# An antibody Fv against a charged helical face of an HNH endonuclease

This site on an HNH endonuclease is helical and crowded with charge. Acidic side chains cluster at one end, lysines and an arginine at the other, and aromatic and amide groups lie among them. A binder has to cover this surface while compensating the polar groups it takes out of water. All structures and binding effects described here are computed predictions, not measurements.

Target sequence: MITSFKSLAERRLITLNYHKKGSQQYINSLNYFEYARIYFEKNGFPEDNRRVYQSGKRKGQKVGWSDKEEKQQKEDIREFIYEKQLQKFKSQRKSK

Starting Fv: VH: QVQLQESGPGLVKPSETLSLTCTVSGFSVLLAYLHWVRQAPGKGLEWLGVIDLDGNAHYNTPFTSRLTISVDTSKNQFSLKLSSVTAADTAVYYCARQRYAALAHWGQGTLVTVSS VL: EIVLTQSPDFQSVTPKEKVTITCRASQSLDGPVHWYQQKPDQSPKLLIKHTSELESGIPSRFSGSGSGTDFTLTINSLEAEDAATYYCQQHYDFVSTFGQGTKLEIK

Computed backbone of the complex, before any changes:
């Protein structure tokens, strides 16, 4: 789950280091994270109201984000990127 | 949960301005194309306009002189104003959210009657 | 301006029959068409997106196809609950248009 510009930047670094620099996958990742930044500038980040563990080795640590929450955030970002790219395509098509 | 709800006066006098608000929950008005569509009684759907991701409005040609679509980000709302109304503007007015180019979420609609 | 013309305007149909509704564009489209169902006194409901992709929760008896100027919505085996008005829609440049609608009634 992306919860801050810091965690966005950390995930960007990990993803870019996974791909060969200059590859299509590397370029696609740069594009993804550019739009994801714009998304979070517009939307903000989720508030962290999660419960914490009350006992054991994890005491005081927050419980993990649910799979549903992670899936929903990913879908919301992908939808925004699609619509933003569609808008860019339409604007370029109208150019003379 | 994504929800859209239209609100505004149900009766408007001829020559006046019809003003409607769509209140949005479950997403930010800055993150989606938001549309206005109307339907006169017994008639088909008529697309009025859209506000894009940069806040620019695009209008159906017959309405370009009379229609204004705008957003209020602080209230998470977007609005329609239609000036100089006549009986021909009597319709159910819908707001809708675009997802992957299609209008996936619709408000319940609000009937506006233009009558003296 | 792009005009979408649906055919037929109205059809009375027996349950279990196959129904085909057409949507013809006044000029060739380089993008998809979307289909909506509207039952009496209800908001429109997205049925098919991107010409042929069923929206989540829509029964598999619905299908869509087409390209260019000619698009179709097919109901493979009509159910009584499919009595409704159907609209096609397109987006060209930022402007959208709807077809005039096709009303299906059950005999």
């Amino acid at each position: 789950m992306i919860t801050s510009f810091k965690s966005l930047a950390e995930r960007r670094l990990i993803t870019l280091n996974y791909h060969k620099k200059g590859s299509q996958q590397y370029i696609n990742s740069l594009n993804y994270f550019e739009y994801a930044r714009i998304y979070f500038e517009k939307n903000g980040f989720p508030e962290d109201n999660r419960r914490v563990y009350q006992s054991g080795k994890r005491k005081g640590q927050k419980v993990g984000w649910s799979d549903k929450e992670e899936k929903q955030q990913k879908e919301d970002i992908r939808e925004f990127i699609y619509e933003k790219q569609l808008q860019k395509f339409k604007s370029q098509r109208k150019s003379k | 949960q994504v929800q859209l709800q239209e609100s505004g006066p149900g009766l408007v006098k001829p020559s006046e301005t019809l003003s409607l608000t769509c209140t949005v929950s479950g997403f930010s008005v800055l993150l989606a194309y938001l549309h206005w569509v109307r339907q006169a009684p017994g008639k088909g759907l008529e697309w009025l306009g859209v506000i894009d991701l940069d806040g620019n409005a695009h209008y159906n040609t017959p309405f370009t002189s009379r229609l204004t679509i705008s957003v209020d980000t602080s209230k998470n709302q977007f609005s329609l104003k239609l000036s100089s109304v006549t009986a021909a503007d009597t319709a159910v007015y819908y707001c809708a959210r675009q997802r992957y180019a299609a209008l996936a979420h619709w408000g319940q609609g609000t009937l506006v009657t233009v009558s003296s | 301006e792009i005009v979408l013309t649906q055919s037929p305007d109205f059809q009375s149909v027996t349950p279990k029959e196959k129904v085909t509704i057409t949507c013809r564009a006044s000029q060739s489209l380089d993008g998809p068409v979307h289909w909506y169902q509207q039952k009496p006194d209800q908001s429109p409901k997205l049925l098919i997106k991107h010409t042929s992709e069923l929206e989540s929760g829509i029964p598999s008896r619905f299908s869509g196809s087409g390209s260019g100027t000619d698009f179709t919505l097919t109901i493979n085996s009509l159910e009584a609950e499919d009595a409704a008005t159907y609209y096609c829609q397109q987006h060209y440049d930022f402007v959208s248009t709807f077809g005039q609608g096709t009303k299906l009634e059950i005999k």

Residues are numbered sequentially along each chain, not by an antibody scheme. Each step mutates the best design so far and is compared with it.

## Heavy-chain CDR3 and the acidic patch

Step 1 is R to W at heavy-chain position 99, and with it in place, predicted binding falls sharply. The arginine forms salt bridges with target E75 and E79, which a neutral indole cannot do. The variant has no reliably modelled placement, so it is unclear whether the lost charge or the fit of the ring in this particular Fv is responsible. The starting design stays.

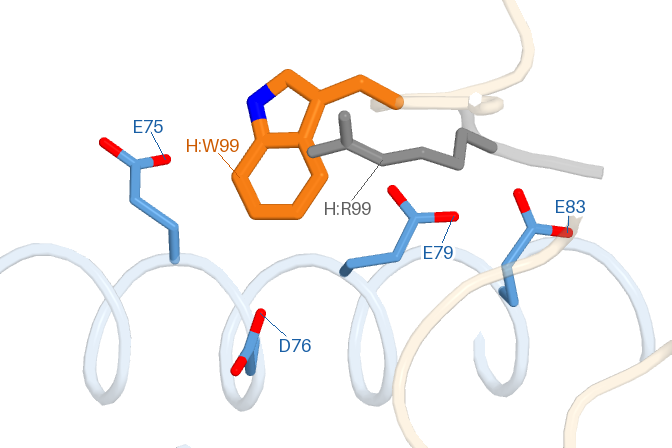
R to W at heavy-chain position 99, with the old side chain in gray, the new one in orange, and target E75, D76, E79 and E83 in blue. Throughout, dashed lines are the polar contacts of just the one model drawn; the text counts only contacts that most of the models share.

Step 2 pairs R to N at heavy-chain position 99 with Y to L at heavy-chain position 100. Carrying both, the binder is greatly impaired in predicted binding. The tyrosine lies along target E75, E79 and Y82 and hydrogen bonds to E75 and the backbone of E79. Leucine has neither ring nor hydroxyl, and asparagine cannot replace the neighbouring salt bridges. Either loss could matter, and the new contacts are uncertain.

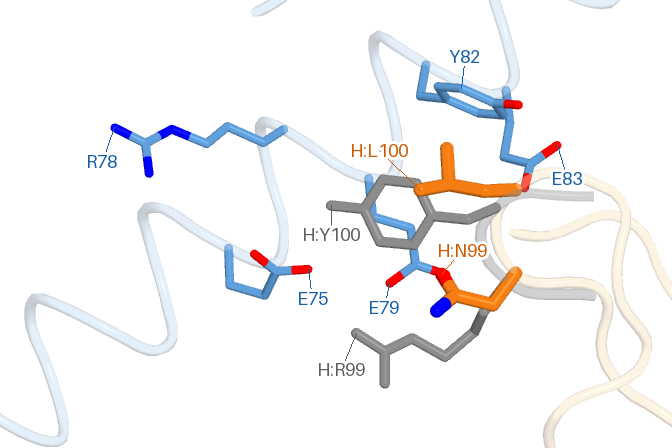
R to N at heavy-chain position 99 and Y to L at position 100, overlaid on the earlier pose beside target E75, R78, E79, Y82 and E83.

## Heavy-chain CDR2 and its neighbouring loops

Step 3, L to R at heavy-chain position 53: a much worse binder in the prediction. The leucine rests against target E83 and K84, while its backbone hydrogen bonds to target K42 and Q87. No dependable arrangement emerges for the variant, but arginine would plausibly be ill suited to a spot so near these lysines.

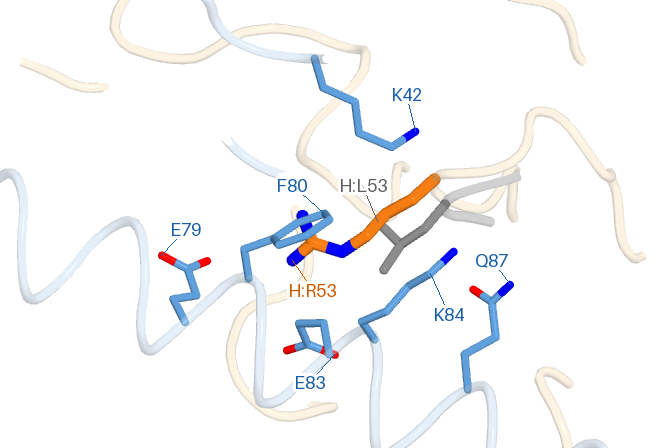
L to R at heavy-chain position 53, overlaid on the earlier pose near target K42, F80, E83, K84 and Q87.

In step 4, R to G at heavy-chain position 99 is predicted to lose heavily on binding against the best design so far. Glycine leaves no side chain to meet target E75 and E79, and it may also loosen the loop. Both explanations are inferences, since the variant cannot be placed with confidence.

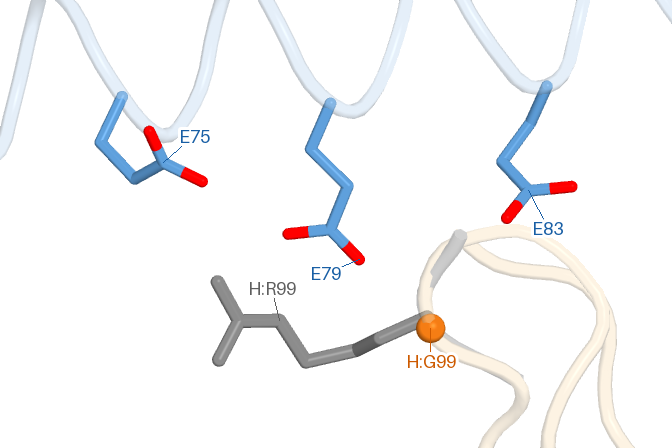
R to G at heavy-chain position 99, overlaid on the earlier pose beside target E75, E79 and E83.

Step 5 combines D to G at heavy-chain position 52 with Y to Q at light-chain position 92. With these in place, computed binding drops steeply. The aspartate sits against target Q87 and the tyrosine against target R93, where an aromatic ring offers arginine a broad surface. The mutations affect separate parts of the interface, and the uncertain model does not show which costs more.

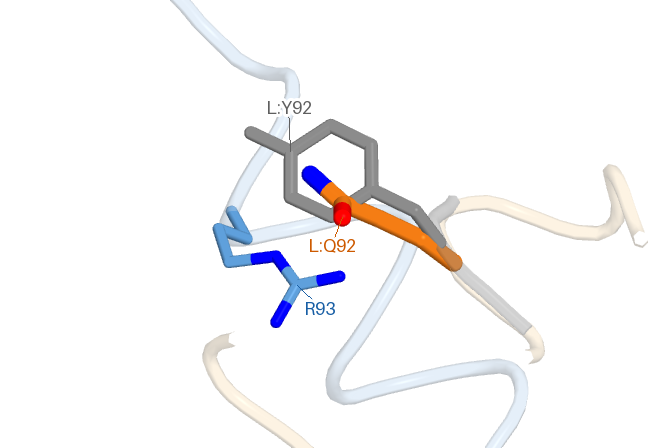
Y to Q at light-chain position 92, overlaid on the earlier pose next to target R93.

## Heavy-chain CDR1 and the patch around target K42

Step 6 introduces L to W at heavy-chain position 31 and H to W at light-chain position 91. Carrying them, the binder is impaired in modelled binding. The leucine nestles among target Y39, K42, N43 and F80, whereas the histidine only grazes target K90. Tryptophan may be too bulky at either position, though no trustworthy structure confirms this.

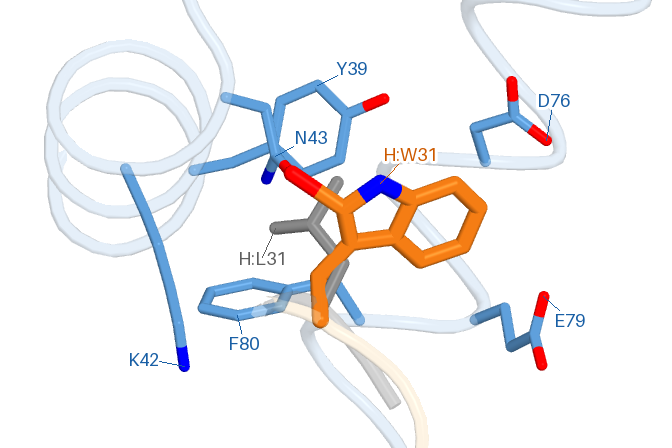
L to W at heavy-chain position 31, among target Y39, K42, N43 and F80.

Step 7, L to T at heavy-chain position 30 and L to I at heavy-chain position 31: a better predicted binder. Threonine keeps the contact with target K42, and isoleucine keeps those with target Y39, K42, N43 and F80. The new interactions come from nearby heavy-chain S28, which hydrogen bonds to the backbone of target K42, lies against target N43 and bonds to it through its own backbone.

Both new side chains branch at the beta carbon, which restricts the backbone and may settle the loop closer to the target. Neither can be credited alone. Both are carried forward in the new best design so far.

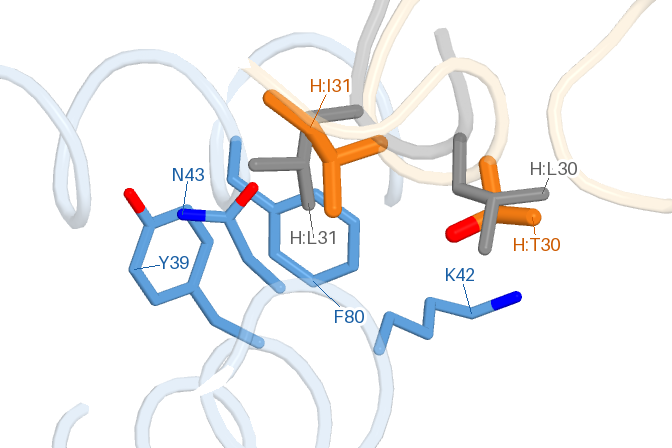
L to T at heavy-chain position 30 and L to I at position 31, with target Y39, K42, N43 and F80.

## Heavy-chain position 100 and the flanking contacts

In step 8, Y to R at heavy-chain position 100 together with D to N at light-chain position 93 is expected to lose on binding by a wide margin. Arginine might seem a match for target E75 and E79, but it gives up the ring that spans them and reaches target Y82. Asparagine meanwhile removes the charge behind a salt bridge to target R93. The variant's position is unresolved, and the effects cannot be separated.

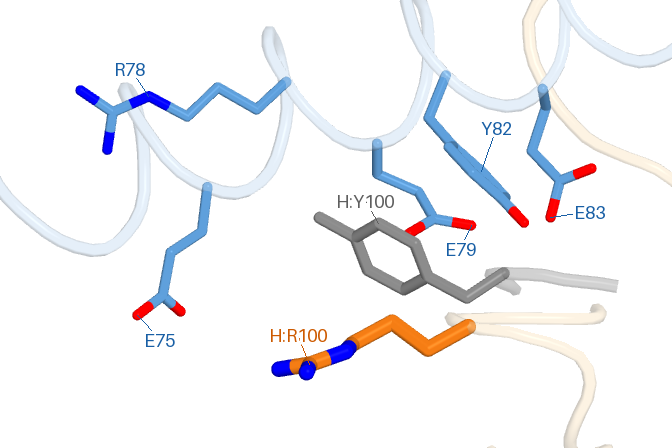
Y to R at heavy-chain position 100, beside target E75, R78, E79, Y82 and E83.

Step 9 joins I to Y at heavy-chain position 31 with Y to R at heavy-chain position 100. With this pair in place, predicted binding falls far, and no convincing complex is modelled. Tyrosine may crowd the space that isoleucine fills by target Y39 and F80. The mutation shared with step 8 casts suspicion on arginine at position 100, although it is not tested alone.

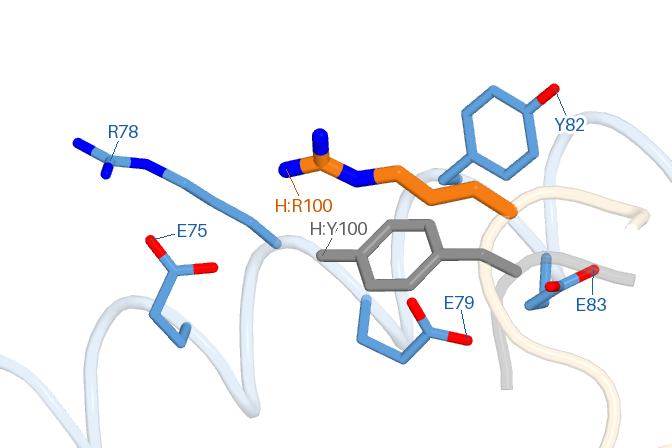
Y to R at heavy-chain position 100, shown with target E75, R78, E79, Y82 and E83.

## Heavy-chain loops around target F80, E83 and Q87

Step 10 makes F to L at heavy-chain position 27 and Y to I at heavy-chain position 33. Carrying both, the binder is essentially unchanged in predicted binding. The tyrosine contacts target E83 and Q87 and hydrogen bonds to Q87, while isoleucine reaches only E83. Position 27 loses its faint contact with target N43, and heavy-chain S28 lets go of target K42 and N43. New contacts from heavy-chain L53 to target F80 and from light-chain F94 to target S91 may offset these losses. Neither mutation is kept.

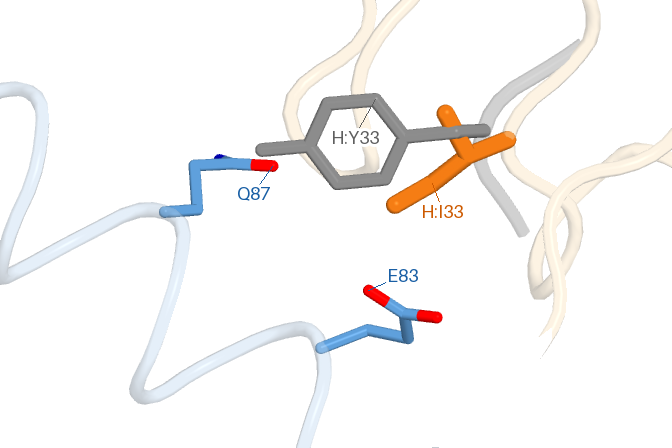
Y to I at heavy-chain position 33, facing target E83 and Q87.

Step 11, Y to M at heavy-chain position 33: no appreciable change in computed binding. Methionine only brushes target E83 and Q87, and the hydrogen bond to Q87 is gone. This suggests that the tyrosine's bond brings little net benefit, perhaps because water serves the same groups about as well. The step 7 design stays.

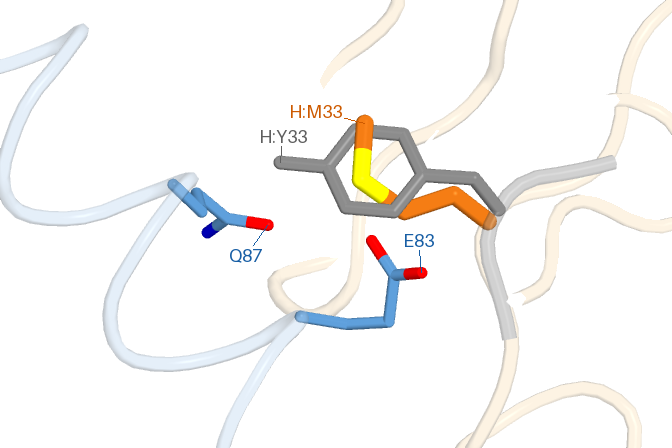
Y to M at heavy-chain position 33, facing target E83 and Q87.

In step 12, L to K at heavy-chain position 53 is predicted to lose badly on binding against the best design so far. Lysine puts a positive charge where leucine meets target E83 and K84. Its contacts cannot be established, but the agreement with step 3 suggests that nearby target K42 and K84 outweigh any attraction to E83, or that a long charged chain replaces leucine's packing poorly.

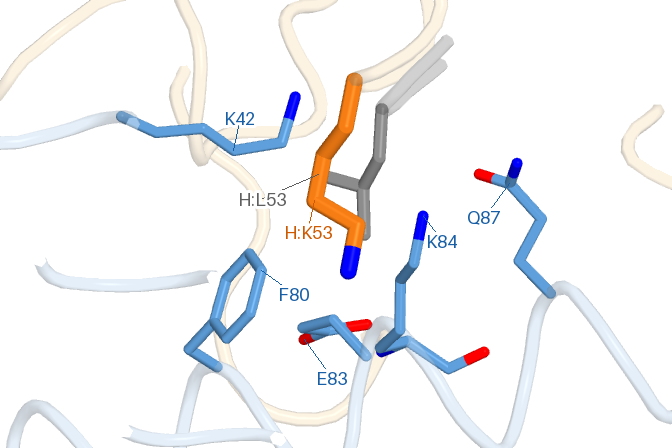
L to K at heavy-chain position 53, overlaid on the earlier pose near target K42, F80, E83, K84 and Q87.

Step 13 combines D to Q at heavy-chain position 52 with R to H at heavy-chain position 99. With both in place, modelled binding falls sharply. Glutamine lengthens and neutralizes the side chain beside target Q87, and a mostly uncharged histidine is unlikely to keep the salt bridge to target E79. The predicted complex is too uncertain to divide the loss between them.

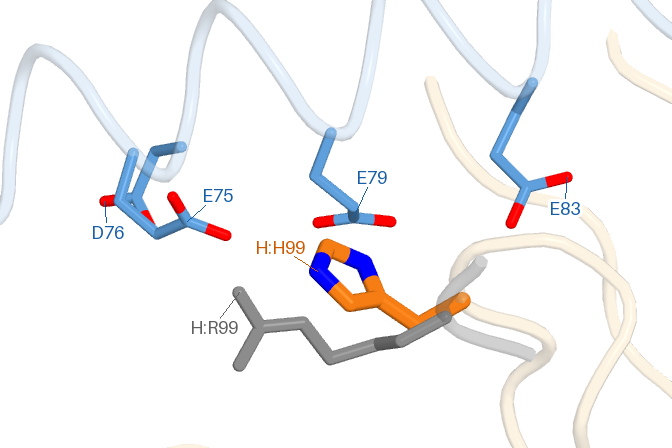
R to H at heavy-chain position 99, overlaid on the earlier pose beside target E75, D76, E79 and E83.

Step 14 is I to T at heavy-chain position 31, and the binder carrying it is weaker in predicted binding. Threonine touches the same target residues, Y39, K42, N43 and F80, so the contacts alone do not explain the result. Both side chains are beta-branched, which suggests that the larger nonpolar surface of isoleucine better suits the target's aromatic rings.

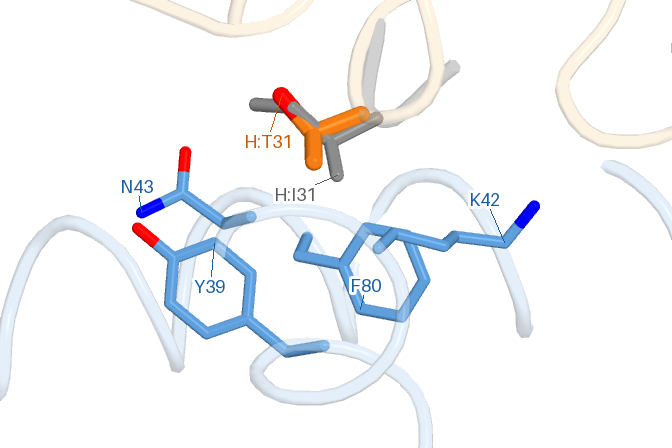
I to T at heavy-chain position 31, among target Y39, K42, N43 and F80.

Step 15, Y to F at heavy-chain position 33: a better binder by prediction. The ring still lies against target E83 and Q87, but the hydroxyl and its hydrogen bond to Q87 are gone. Together with the level results in steps 10 and 11, this suggests that the ring is useful while the hydroxyl costs more to bury than its bond repays. Heavy-chain F33 is carried forward.

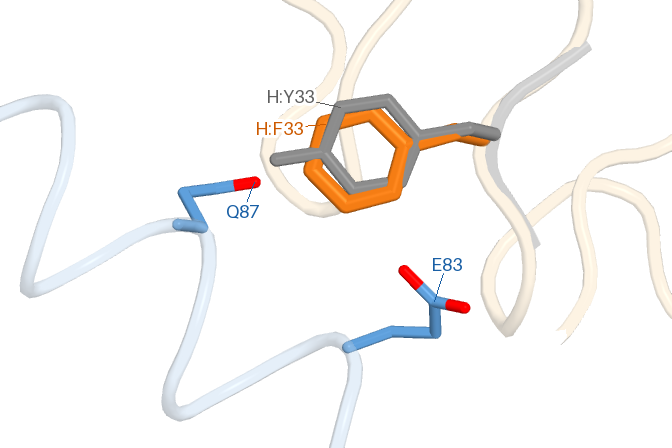
Y to F at heavy-chain position 33, against target E83 and Q87.

In step 16, L to S at heavy-chain position 53 with H to Y at heavy-chain position 58 likely loses on predicted binding against that design. Serine keeps the backbone hydrogen bond to target K42 but gives up the one to Q87 and the packing against E83 and K84. Position 58 loses its marginal contact with target K94.

The surrounding polar contacts also rearrange. Heavy-chain T30 and D54 gain bonds to target K42, and heavy-chain D52 takes over from D54 in bonding to target Q87. Heavy-chain S28 loses its bond to target K42, and heavy-chain R99 its salt bridge to target E79. The missing leucine surface is a plausible cause, though the paired mutation leaves this open.

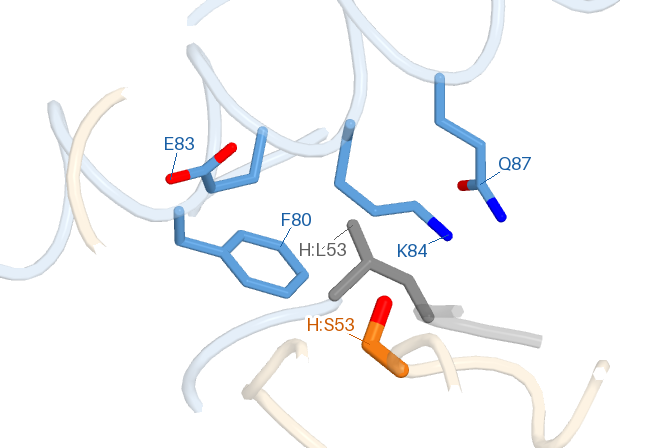
L to S at heavy-chain position 53, near target F80, E83, K84 and Q87.

## The light chain and the charged ends of the site

Step 17 pairs R to W at heavy-chain position 99 with H to P at light-chain position 50. With these in place, predicted binding rises. The arginine, which in this background forms salt bridges with target D76 and E79, gives way to an indole lying across target E75, D76 and E79. The histidine only skims target Y82, and proline has no persistent target contact. Heavy-chain Y100 gains a backbone hydrogen bond to target E79, heavy-chain A101 meets target Y82, and light-chain D30 gains a salt bridge to target R93. Light-chain H91 loses a hydrogen bond to target K90.

The same tryptophan fares very poorly in step 1, so its effect appears to depend on its surroundings. Proline may give heavy-chain CDR3 room to settle, but heavy-chain positions 30, 31 and 33 also differ from that earlier test. Both mutations are carried forward, and the credit belongs to the pair.

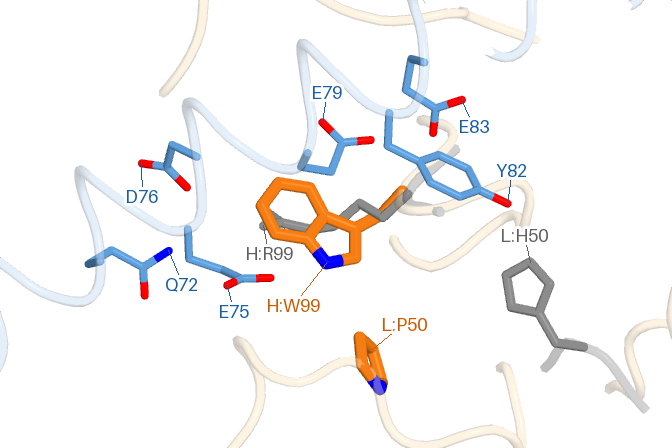
R to W at heavy-chain position 99 and H to P at light-chain position 50, with target Q72, E75, D76, E79, Y82 and E83.

Step 18 makes F to L at heavy-chain position 27 and Y to I at light-chain position 92. Carrying both, the binder is severely impaired in predicted binding. The phenylalanine has only a slight contact with target N43, whereas the tyrosine lies against target R93 and bonds to it through its backbone. The new contacts are unresolved. Because the position 27 mutation is tolerated in step 10 and tyrosine 92 is also replaced in step 5, loss of the light-chain ring is the likelier cause, though no variant isolates it. Neither mutation is kept.

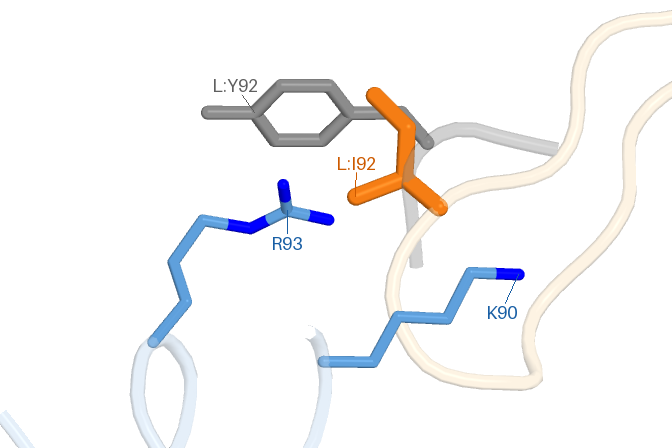
Y to I at light-chain position 92, overlaid on the earlier pose beside target K90 and R93.

## The whole interface

The best design overall comes from step 17 and is predicted to bind far better than the starting Fv. It carries heavy-chain T30, I31, F33 and W99 and light-chain P50.

Final Fv: VH: QVQLQESGPGLVKPSETLSLTCTVSGFSVTIAFLHWVRQAPGKGLEWLGVIDLDGNAHYNTPFTSRLTISVDTSKNQFSLKLSSVTAADTAVYYCARQWYAALAHWGQGTLVTVSS VL: EIVLTQSPDFQSVTPKEKVTITCRASQSLDGPVHWYQQKPDQSPKLLIKPTSELESGIPSRFSGSGSGTDFTLTINSLEAEDAATYYCQQHYDFVSTFGQGTKLEIK

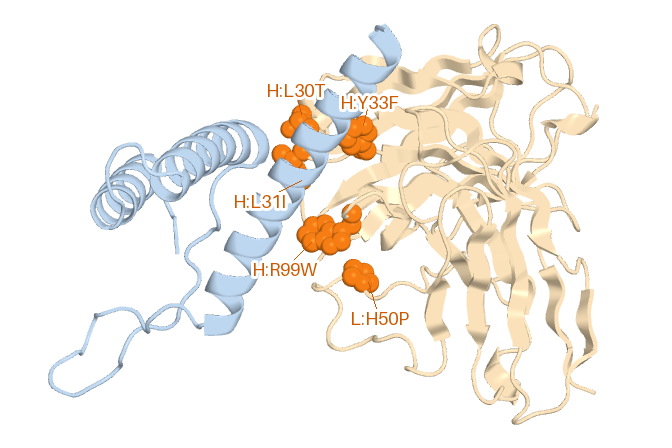
The final complex, with the target in pale blue, the binder in pale orange, and side chains that differ from the start as orange spheres.

Despite the target's charge, the predictions favor nonpolar and aromatic side chains at several central contacts. On the heavy chain, they favor isoleucine at position 31 against target Y39 and F80, accompanied by T30 and S28 hydrogen bonding around target K42 and N43. They prefer a ring without a hydroxyl at heavy-chain position 33 and leucine at position 53, with heavy-chain D52 and D54 retained beside target Q87.

At the acidic end, the favored design keeps heavy-chain Y100 along target E75, E79 and Y82, heavy-chain R97 paired with target E79, and heavy-chain Q98 bonded to target E83. Heavy-chain position 99 does best with a large side chain, either arginine or tryptophan accompanied by light-chain P50 and the heavy-chain CDR1 mutations. At the basic end, light-chain D30 and D93 pair with target R93, while light-chain Y92 and F94 supply aromatic surface.

The predictions argue against a positive charge at heavy-chain position 53, glycine at position 99 and threonine at position 31. On the less direct evidence of paired mutations, they also discourage bulky rings at heavy-chain position 31 and the removal of heavy-chain Y100 or light-chain Y92.